Interviewer: The target is an acetyltransferase from Lactococcus, annotated as including an N-acetylase of ribosomal protein. Its sequence, which may be one domain, is: MVDINLVLAEHQTLETERLILRKLQLEDATEMFNYASNPEVVRYTSFEPHDSVETTKSTIANFFLPDGLNHWGIVEKTSGQLIGEIFLNIIKEKIVEFGWILNQNSWGKGYMPEAARCLFKLCFNELGIEVIQAEHLTENSKSGRVMEKLGMKHLGKVYSYFPKFKQPILTDYWAITKDEYTLLH

The starting design is a 71-residue minibinder: MDYIDEFKGKTKEEAKKIFFQLLDDFGIKLDKKKREHRFNFFWQVFKKETKKGNEMKIEQALYGPWEGRLA

Where does it sit?

Designer: Its helix 3 lies against the target's N62, F63 and D67, and helix 4 meets the target's F47, F63, F64 and P163. The binder's tail reaches the target's W100 and E135, while its Y3 and F26 touch the target's Y161. All the structures and outcomes here are computed, so every verdict reflects a predicted interface and no measured affinity.

Interviewer: Trial 1 makes the mutation Q60N, in the binder's helix 4. What happens?

Designer: Predicted affinity falls. The glutamine only grazes the target's E48, H50 and F63. Asparagine keeps the amide on a shorter arm, but the model cannot place this variant reliably, so there are no new contacts to explain the drop.

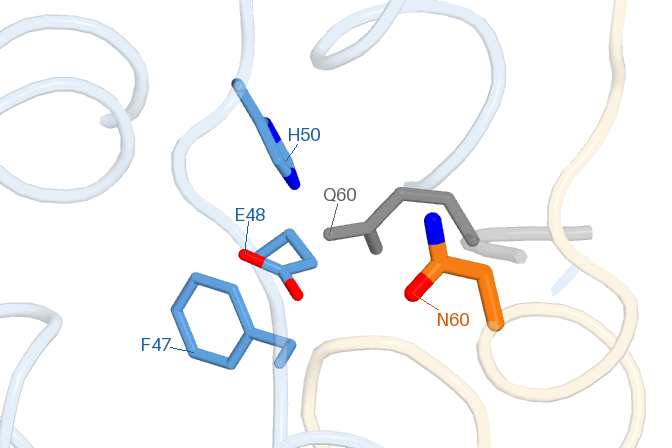
Q60N near the target's F47, E48 and H50, with the old side chain gray, the new one orange and target residues blue. Only one of the repeated predictions is pictured each time, with dashes for its possible hydrogen bonds; the text counts only contacts that most of the models share.

Interviewer: Trial 2 combines F41Y in helix 3 with G68S in the tail. How does that compare?

Designer: It comes out level in the prediction. Y41 keeps the phenylalanine's contacts with the target's N62 and F63 and adds a hydrogen bond to S58. S68 bonds to the target's N89, which the glycine only brushes. Meanwhile the binder's Y3 stops resting against the target's Y161. The new hydrogen bonds may do little more than replace bonds to water.

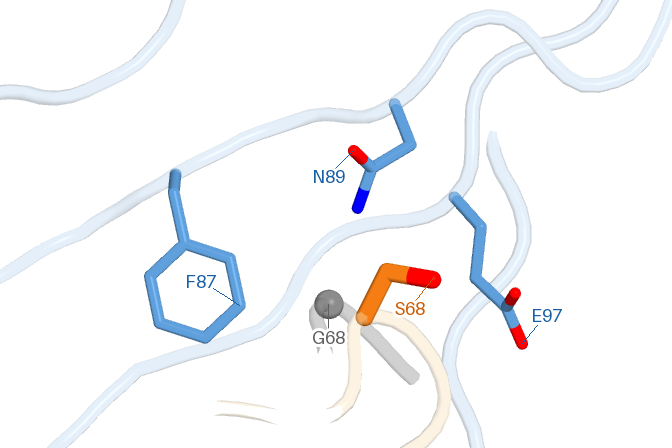
G68S beside the target's F87, N89 and E97.

Interviewer: What about trial 3, with M56R and W66Y, both in helix 4?

Designer: Predicted affinity holds steady. M56 skims the target's P49, and the arginine finds no lasting partner. W66 leans on the target's F64, whereas Y66 also reaches F47, E85, F87 and I101. The binder's Y3 again loses its packing with the target's Y161. Gains and losses may cancel, and the starting design remains the running best.

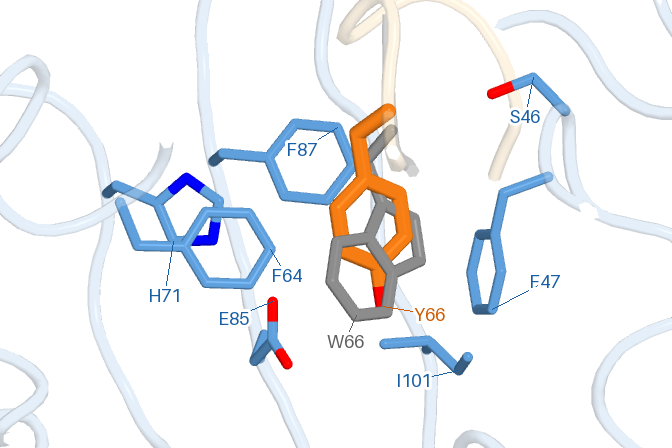
W66Y among the target's S46, F47, F64, H71, E85, F87 and I101.

Interviewer: Trial 4 is E59I, also in helix 4.

Designer: The modelled interaction is essentially unchanged. The glutamate forms a salt bridge with the target's K166 but sits near the target's negatively charged E48. Isoleucine makes no stable contact, so it plausibly gives up an attraction and a repulsion of similar size.

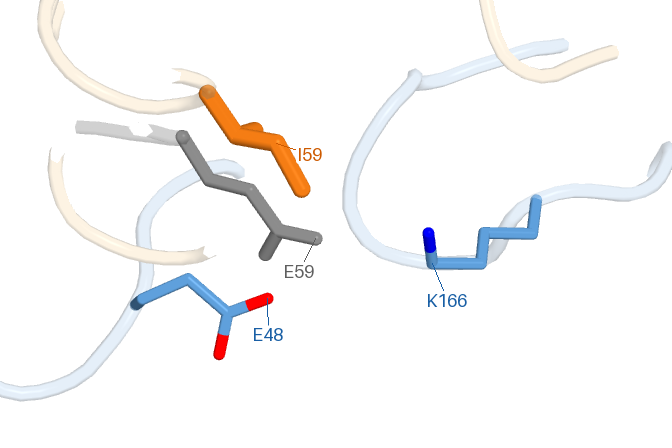
E59I with the target's E48 and K166.

Interviewer: And G64A, further along that helix, in trial 5?

Designer: The two designs tie in silico. Glycine hardly reaches the target's F47 and F63, while alanine's methyl group rests on F63, and the binder's Y63 picks up the target's K164. Alanine generally suits a helix, but the added surface is perhaps too small to matter.

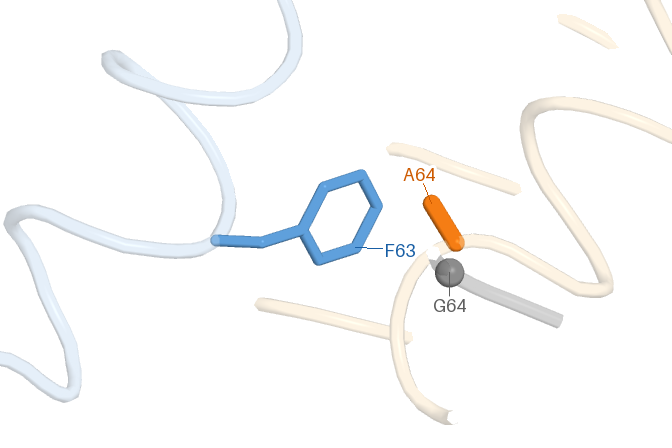
G64A next to the target's F63.

Interviewer: Trial 6 tries Q60I in helix 4. What is the outcome?

Designer: It is expected to be a weaker binder. Isoleucine replaces a flexible amide, lightly touching the target's E48, H50 and F63, with a branched hydrocarbon. That could suit partly polar surroundings poorly, but the variant's placement is uncertain, and the polar asparagine also falls behind here.

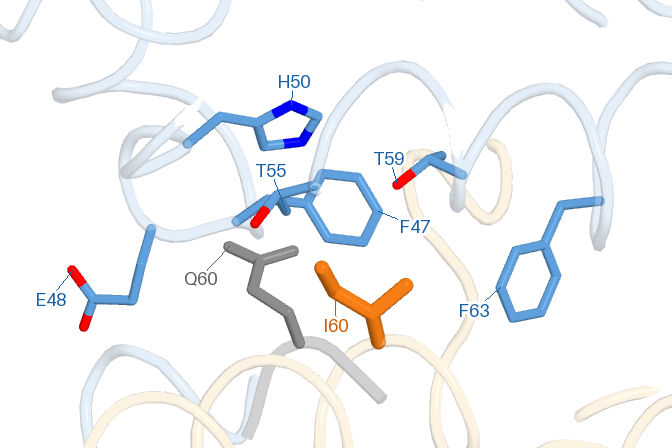
Q60I near the target's F47, E48, H50, T55, T59 and F63.

Interviewer: Trial 7 pairs Q60N with E67Y, at the start of the tail.

Designer: Predicted affinity rises, and this becomes the running best. E67 only brushes the target's S46 and N89. Y67 settles among the target's F47, T59, F63 and F64 and hydrogen-bonds to H50, and an aromatic ring is a natural partner for those phenylalanines. N60 now lies against the target's E48 and bonds to its backbone, where glutamine has only a glancing contact.

Elsewhere, the binder's Y63 and W66 gain the target's K164 and F162, while its F26 and P65 lose packing with the target's P163 and F63, respectively. Since Q60N alone underperforms in silico, I infer that the tyrosine drives the gain, either by itself or together with N60.

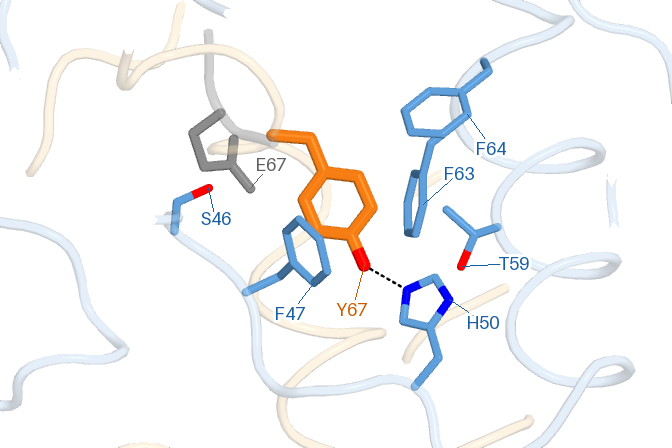
E67Y with the target's S46, F47, H50, T59, F63 and F64.

Interviewer: On that design, trial 8 makes R38Y in helix 3. How does it fare?

Designer: It outperforms the running best in silico and takes its place. Arginine touches the target's F63 and forms a salt bridge with the target's D67. Tyrosine keeps only the F63 contact. The binder also loses a hydrogen bond from its Y63 to the target's K166, and packing between its R69 and the target's F162. A ring may suit F63 better than a flexible charged chain, but the contacts alone don't explain the gain.

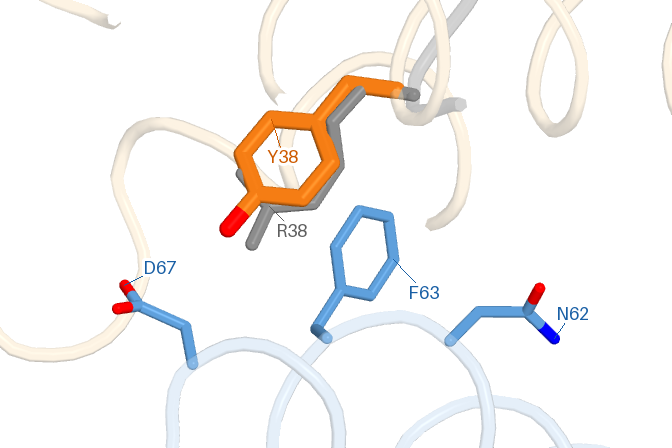
R38Y beside the target's N62, F63 and D67.

Interviewer: Trial 9 reverses a charge in helix 3 with K32E.

Designer: Predicted affinity stays about where it is. Neither side chain keeps up any contact with the target, which probably explains why the charge makes so little difference.

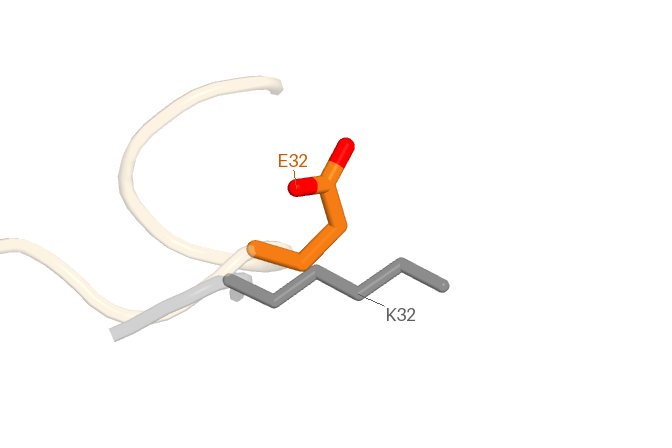
K32E, with no target residue close enough to be drawn.

Interviewer: What do G64N and P65I, neighbours in helix 4, do in trial 10?

Designer: They leave the modelled interaction much the same. N64 makes fuller contact with the target's F63 than glycine does, while I65 merely grazes it, like the proline. The binder's F26 gains the target's P163, and its Y63 gains the target's F47. The binder's Y67 trades its bond to the target's H50 for one to E85 and loses T59 and F63. This looks like a rearrangement with no net benefit, and neither mutation is kept.

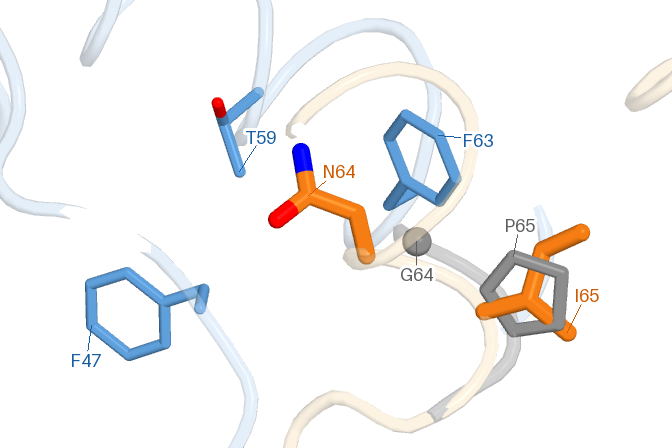
G64N and P65I near the target's F47, T59 and F63.

Interviewer: Trial 11 has Y3H in helix 1 and A71F at the binder's C-terminus.

Designer: Predicted affinity falls sharply. H3 retains the tyrosine's hydrogen bond and packing with the target's Y161 but lets go of P163. A71 rests on the target's W100 while its backbone bonds to E135, N140 and S143. F71 touches the target's G99 and W100 but keeps only the S143 bond. The binder's L70 gains the target's L137 and F165 and loses its backbone bond to W100. The bulky ring may pull the tail out of position, though Y3H could share the responsibility.

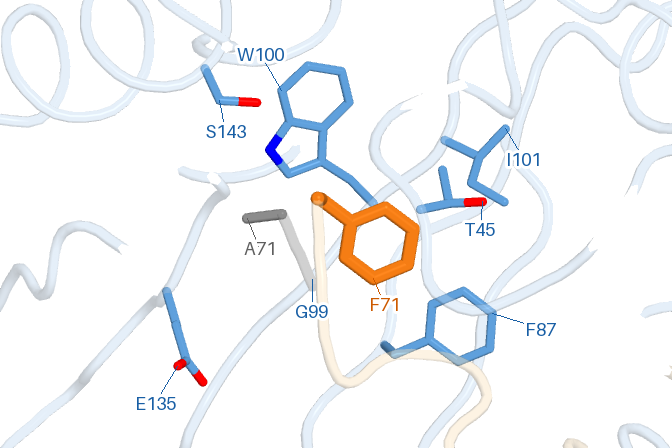
A71F among the target's T45, F87, G99, W100, I101, E135 and S143.

Interviewer: Trial 12 applies F41Y and G68S to the present running best. What happens in this setting?

Designer: The pair comes out behind in the prediction. Y41 adds the target's S58 to its N62 and F63 contacts, without a hydrogen bond. S68 keeps glycine's backbone bond to the target's N89, adds another bond to it and touches F87. The binder's R69 regains the target's F162.

However, the binder's K34 and Y67 lose packing with the target's D67 and F63, respectively, and its A71 loses the bond to the target's N140. Mutations that are neutral in the starting design may disturb the fit around the newer residues.

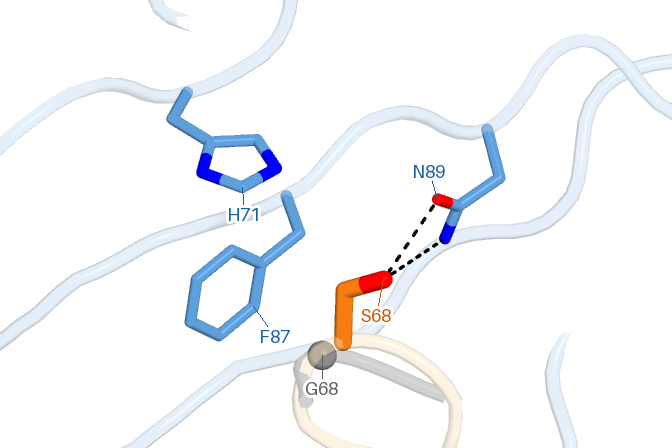
G68S with the target's H71, F87 and N89.

Interviewer: Trial 13 combines Y38K in helix 3 and N60P in helix 4.

Designer: It is expected to be a much weaker binder. In the running best, Y38 lies against the target's F63 and N60 bonds to the backbone of the target's E48. The variant has no dependable placement. Lysine removes the ring, and proline removes the side-chain amide and tends to break helices, so either or both could be responsible.

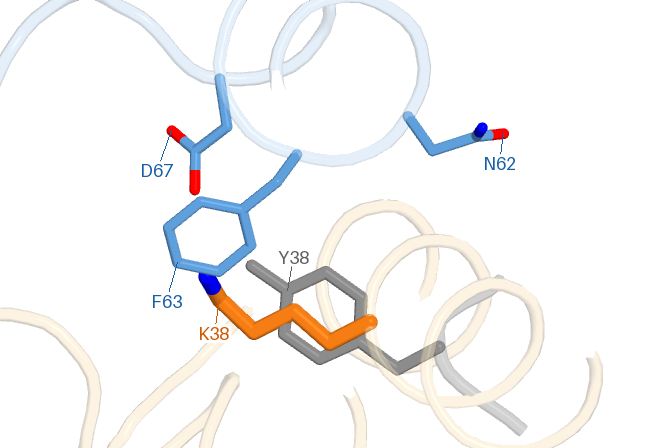
Y38K near the target's N62, F63 and D67.

Interviewer: How about trial 14, with E6L in helix 1 and G64L in helix 4?

Designer: The modelled interaction gets stronger, and both mutations carry forward. Position 6 has no persistent target contact before or after. L64 covers the target's N62 and F63, where glycine only brushes F63. The binder's H37 gains the target's N62, its F41 shifts from the target's F63 toward S58, and its Y67 bonds to the target's E85 in place of H50.

Leucine offers more nonpolar surface than the alanine or asparagine tried at 64, which could explain the difference. An indirect effect of E6L remains possible.

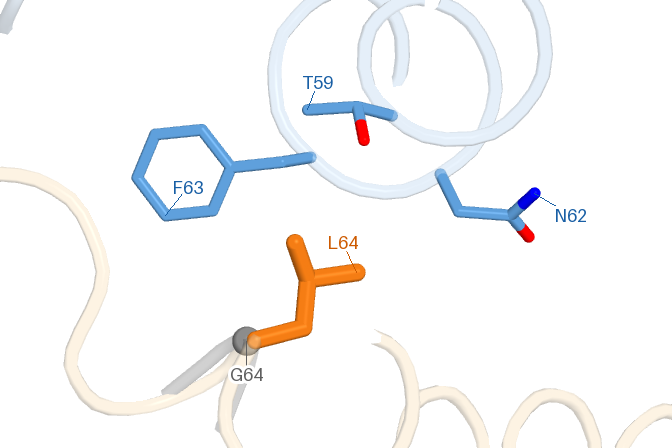
G64L beside the target's T59, N62 and F63.

Interviewer: Trial 15 is Y67A, in the tail.

Designer: This underperforms in silico. The tyrosine nestles among the target's F47, T59, F63, F64, E85, F87 and I101, with a hydrogen bond to E85. Alanine reaches only F63. As a lone mutation, it gives direct support to the idea that filling this largely hydrophobic pocket contributes to predicted affinity.

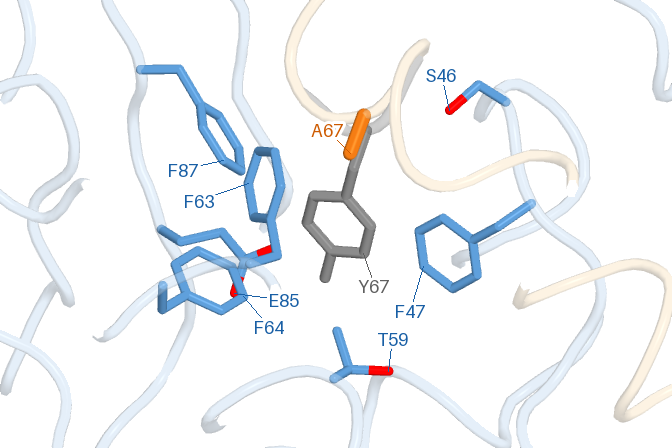
Y67A among the target's S46, F47, T59, F63, F64, E85 and F87.

Interviewer: Trial 16 makes R69A and A71D, both in the tail.

Designer: The design comes out far behind in the prediction. R69 only skims the target's N89, E97, E135 and F162, while A69 sits against F162. D71 keeps alanine's backbone bonds and its contact with the target's W100, adds G99 and M147, and bonds to the W100 backbone. The binder's L70 gains the target's F165 but loses its own backbone bond to W100, and its M56 leaves the target's P49.

Enclosing a negative charge near the target's E135 may be costly, as may removing a positive one near E97 and E135. This trial cannot separate the two.

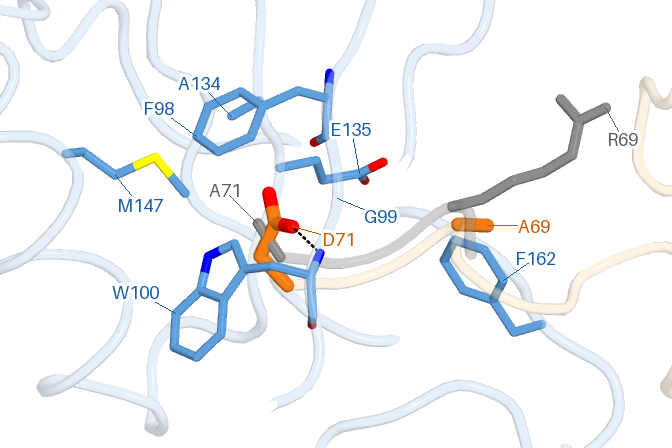
A71D and R69A with the target's F98, G99, W100, A134, E135, M147 and F162.

Interviewer: Which design is best overall?

Designer: The one from trial 14, carrying E6L, R38Y, Q60N, G64L and E67Y. It is expected to be a much stronger binder than the starting design, and its interface is modelled with confidence. Its sequence is: MDYIDLFKGKTKEEAKKIFFQLLDDFGIKLDKKKREHYFNFFWQVFKKETKKGNEMKIENALYLPWYGRLA

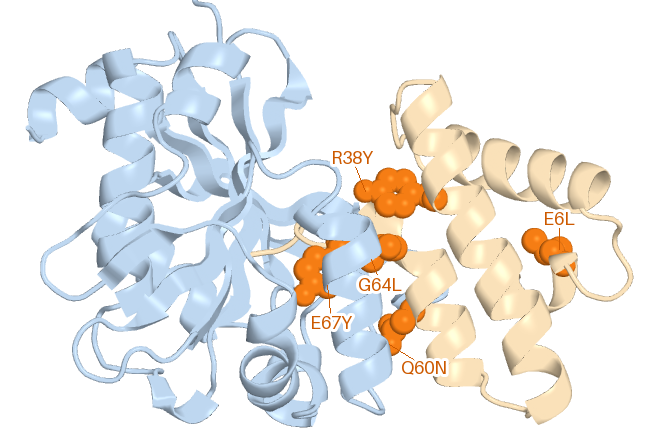
The whole final complex, with the target pale blue, the binder pale orange and the side chains that differ from the start as orange spheres.

Interviewer: What does this target want from a binder?

Designer: The predictions favor ring-bearing and nonpolar side chains around the target's F63. Single mutations support tyrosine at binder position 38, and at 67, where it fills the pocket lined by the target's F47, F64 and F87 and bonds to E85. Leucine at 64 also appears to help, though it arrives with E6L. Asparagine at 60 fits the target's E48 backbone, but is favored only in designs that have Y67.

They also favor a tail whose backbone bonds to the target's N89, W100, E135, N140 and S143, with G68 and a small A71. Both larger residues tried at 71, each with another mutation, accompany a steep predicted fall and the loss of the bond between the binder's L70 and the target's W100.

So avoid bulk or negative charge at 71, isoleucine or proline at 60, and shrinking Y67. Changing the charge at 32 or 59 makes little predicted difference, and extra hydrogen bonds are no guarantee of a gain.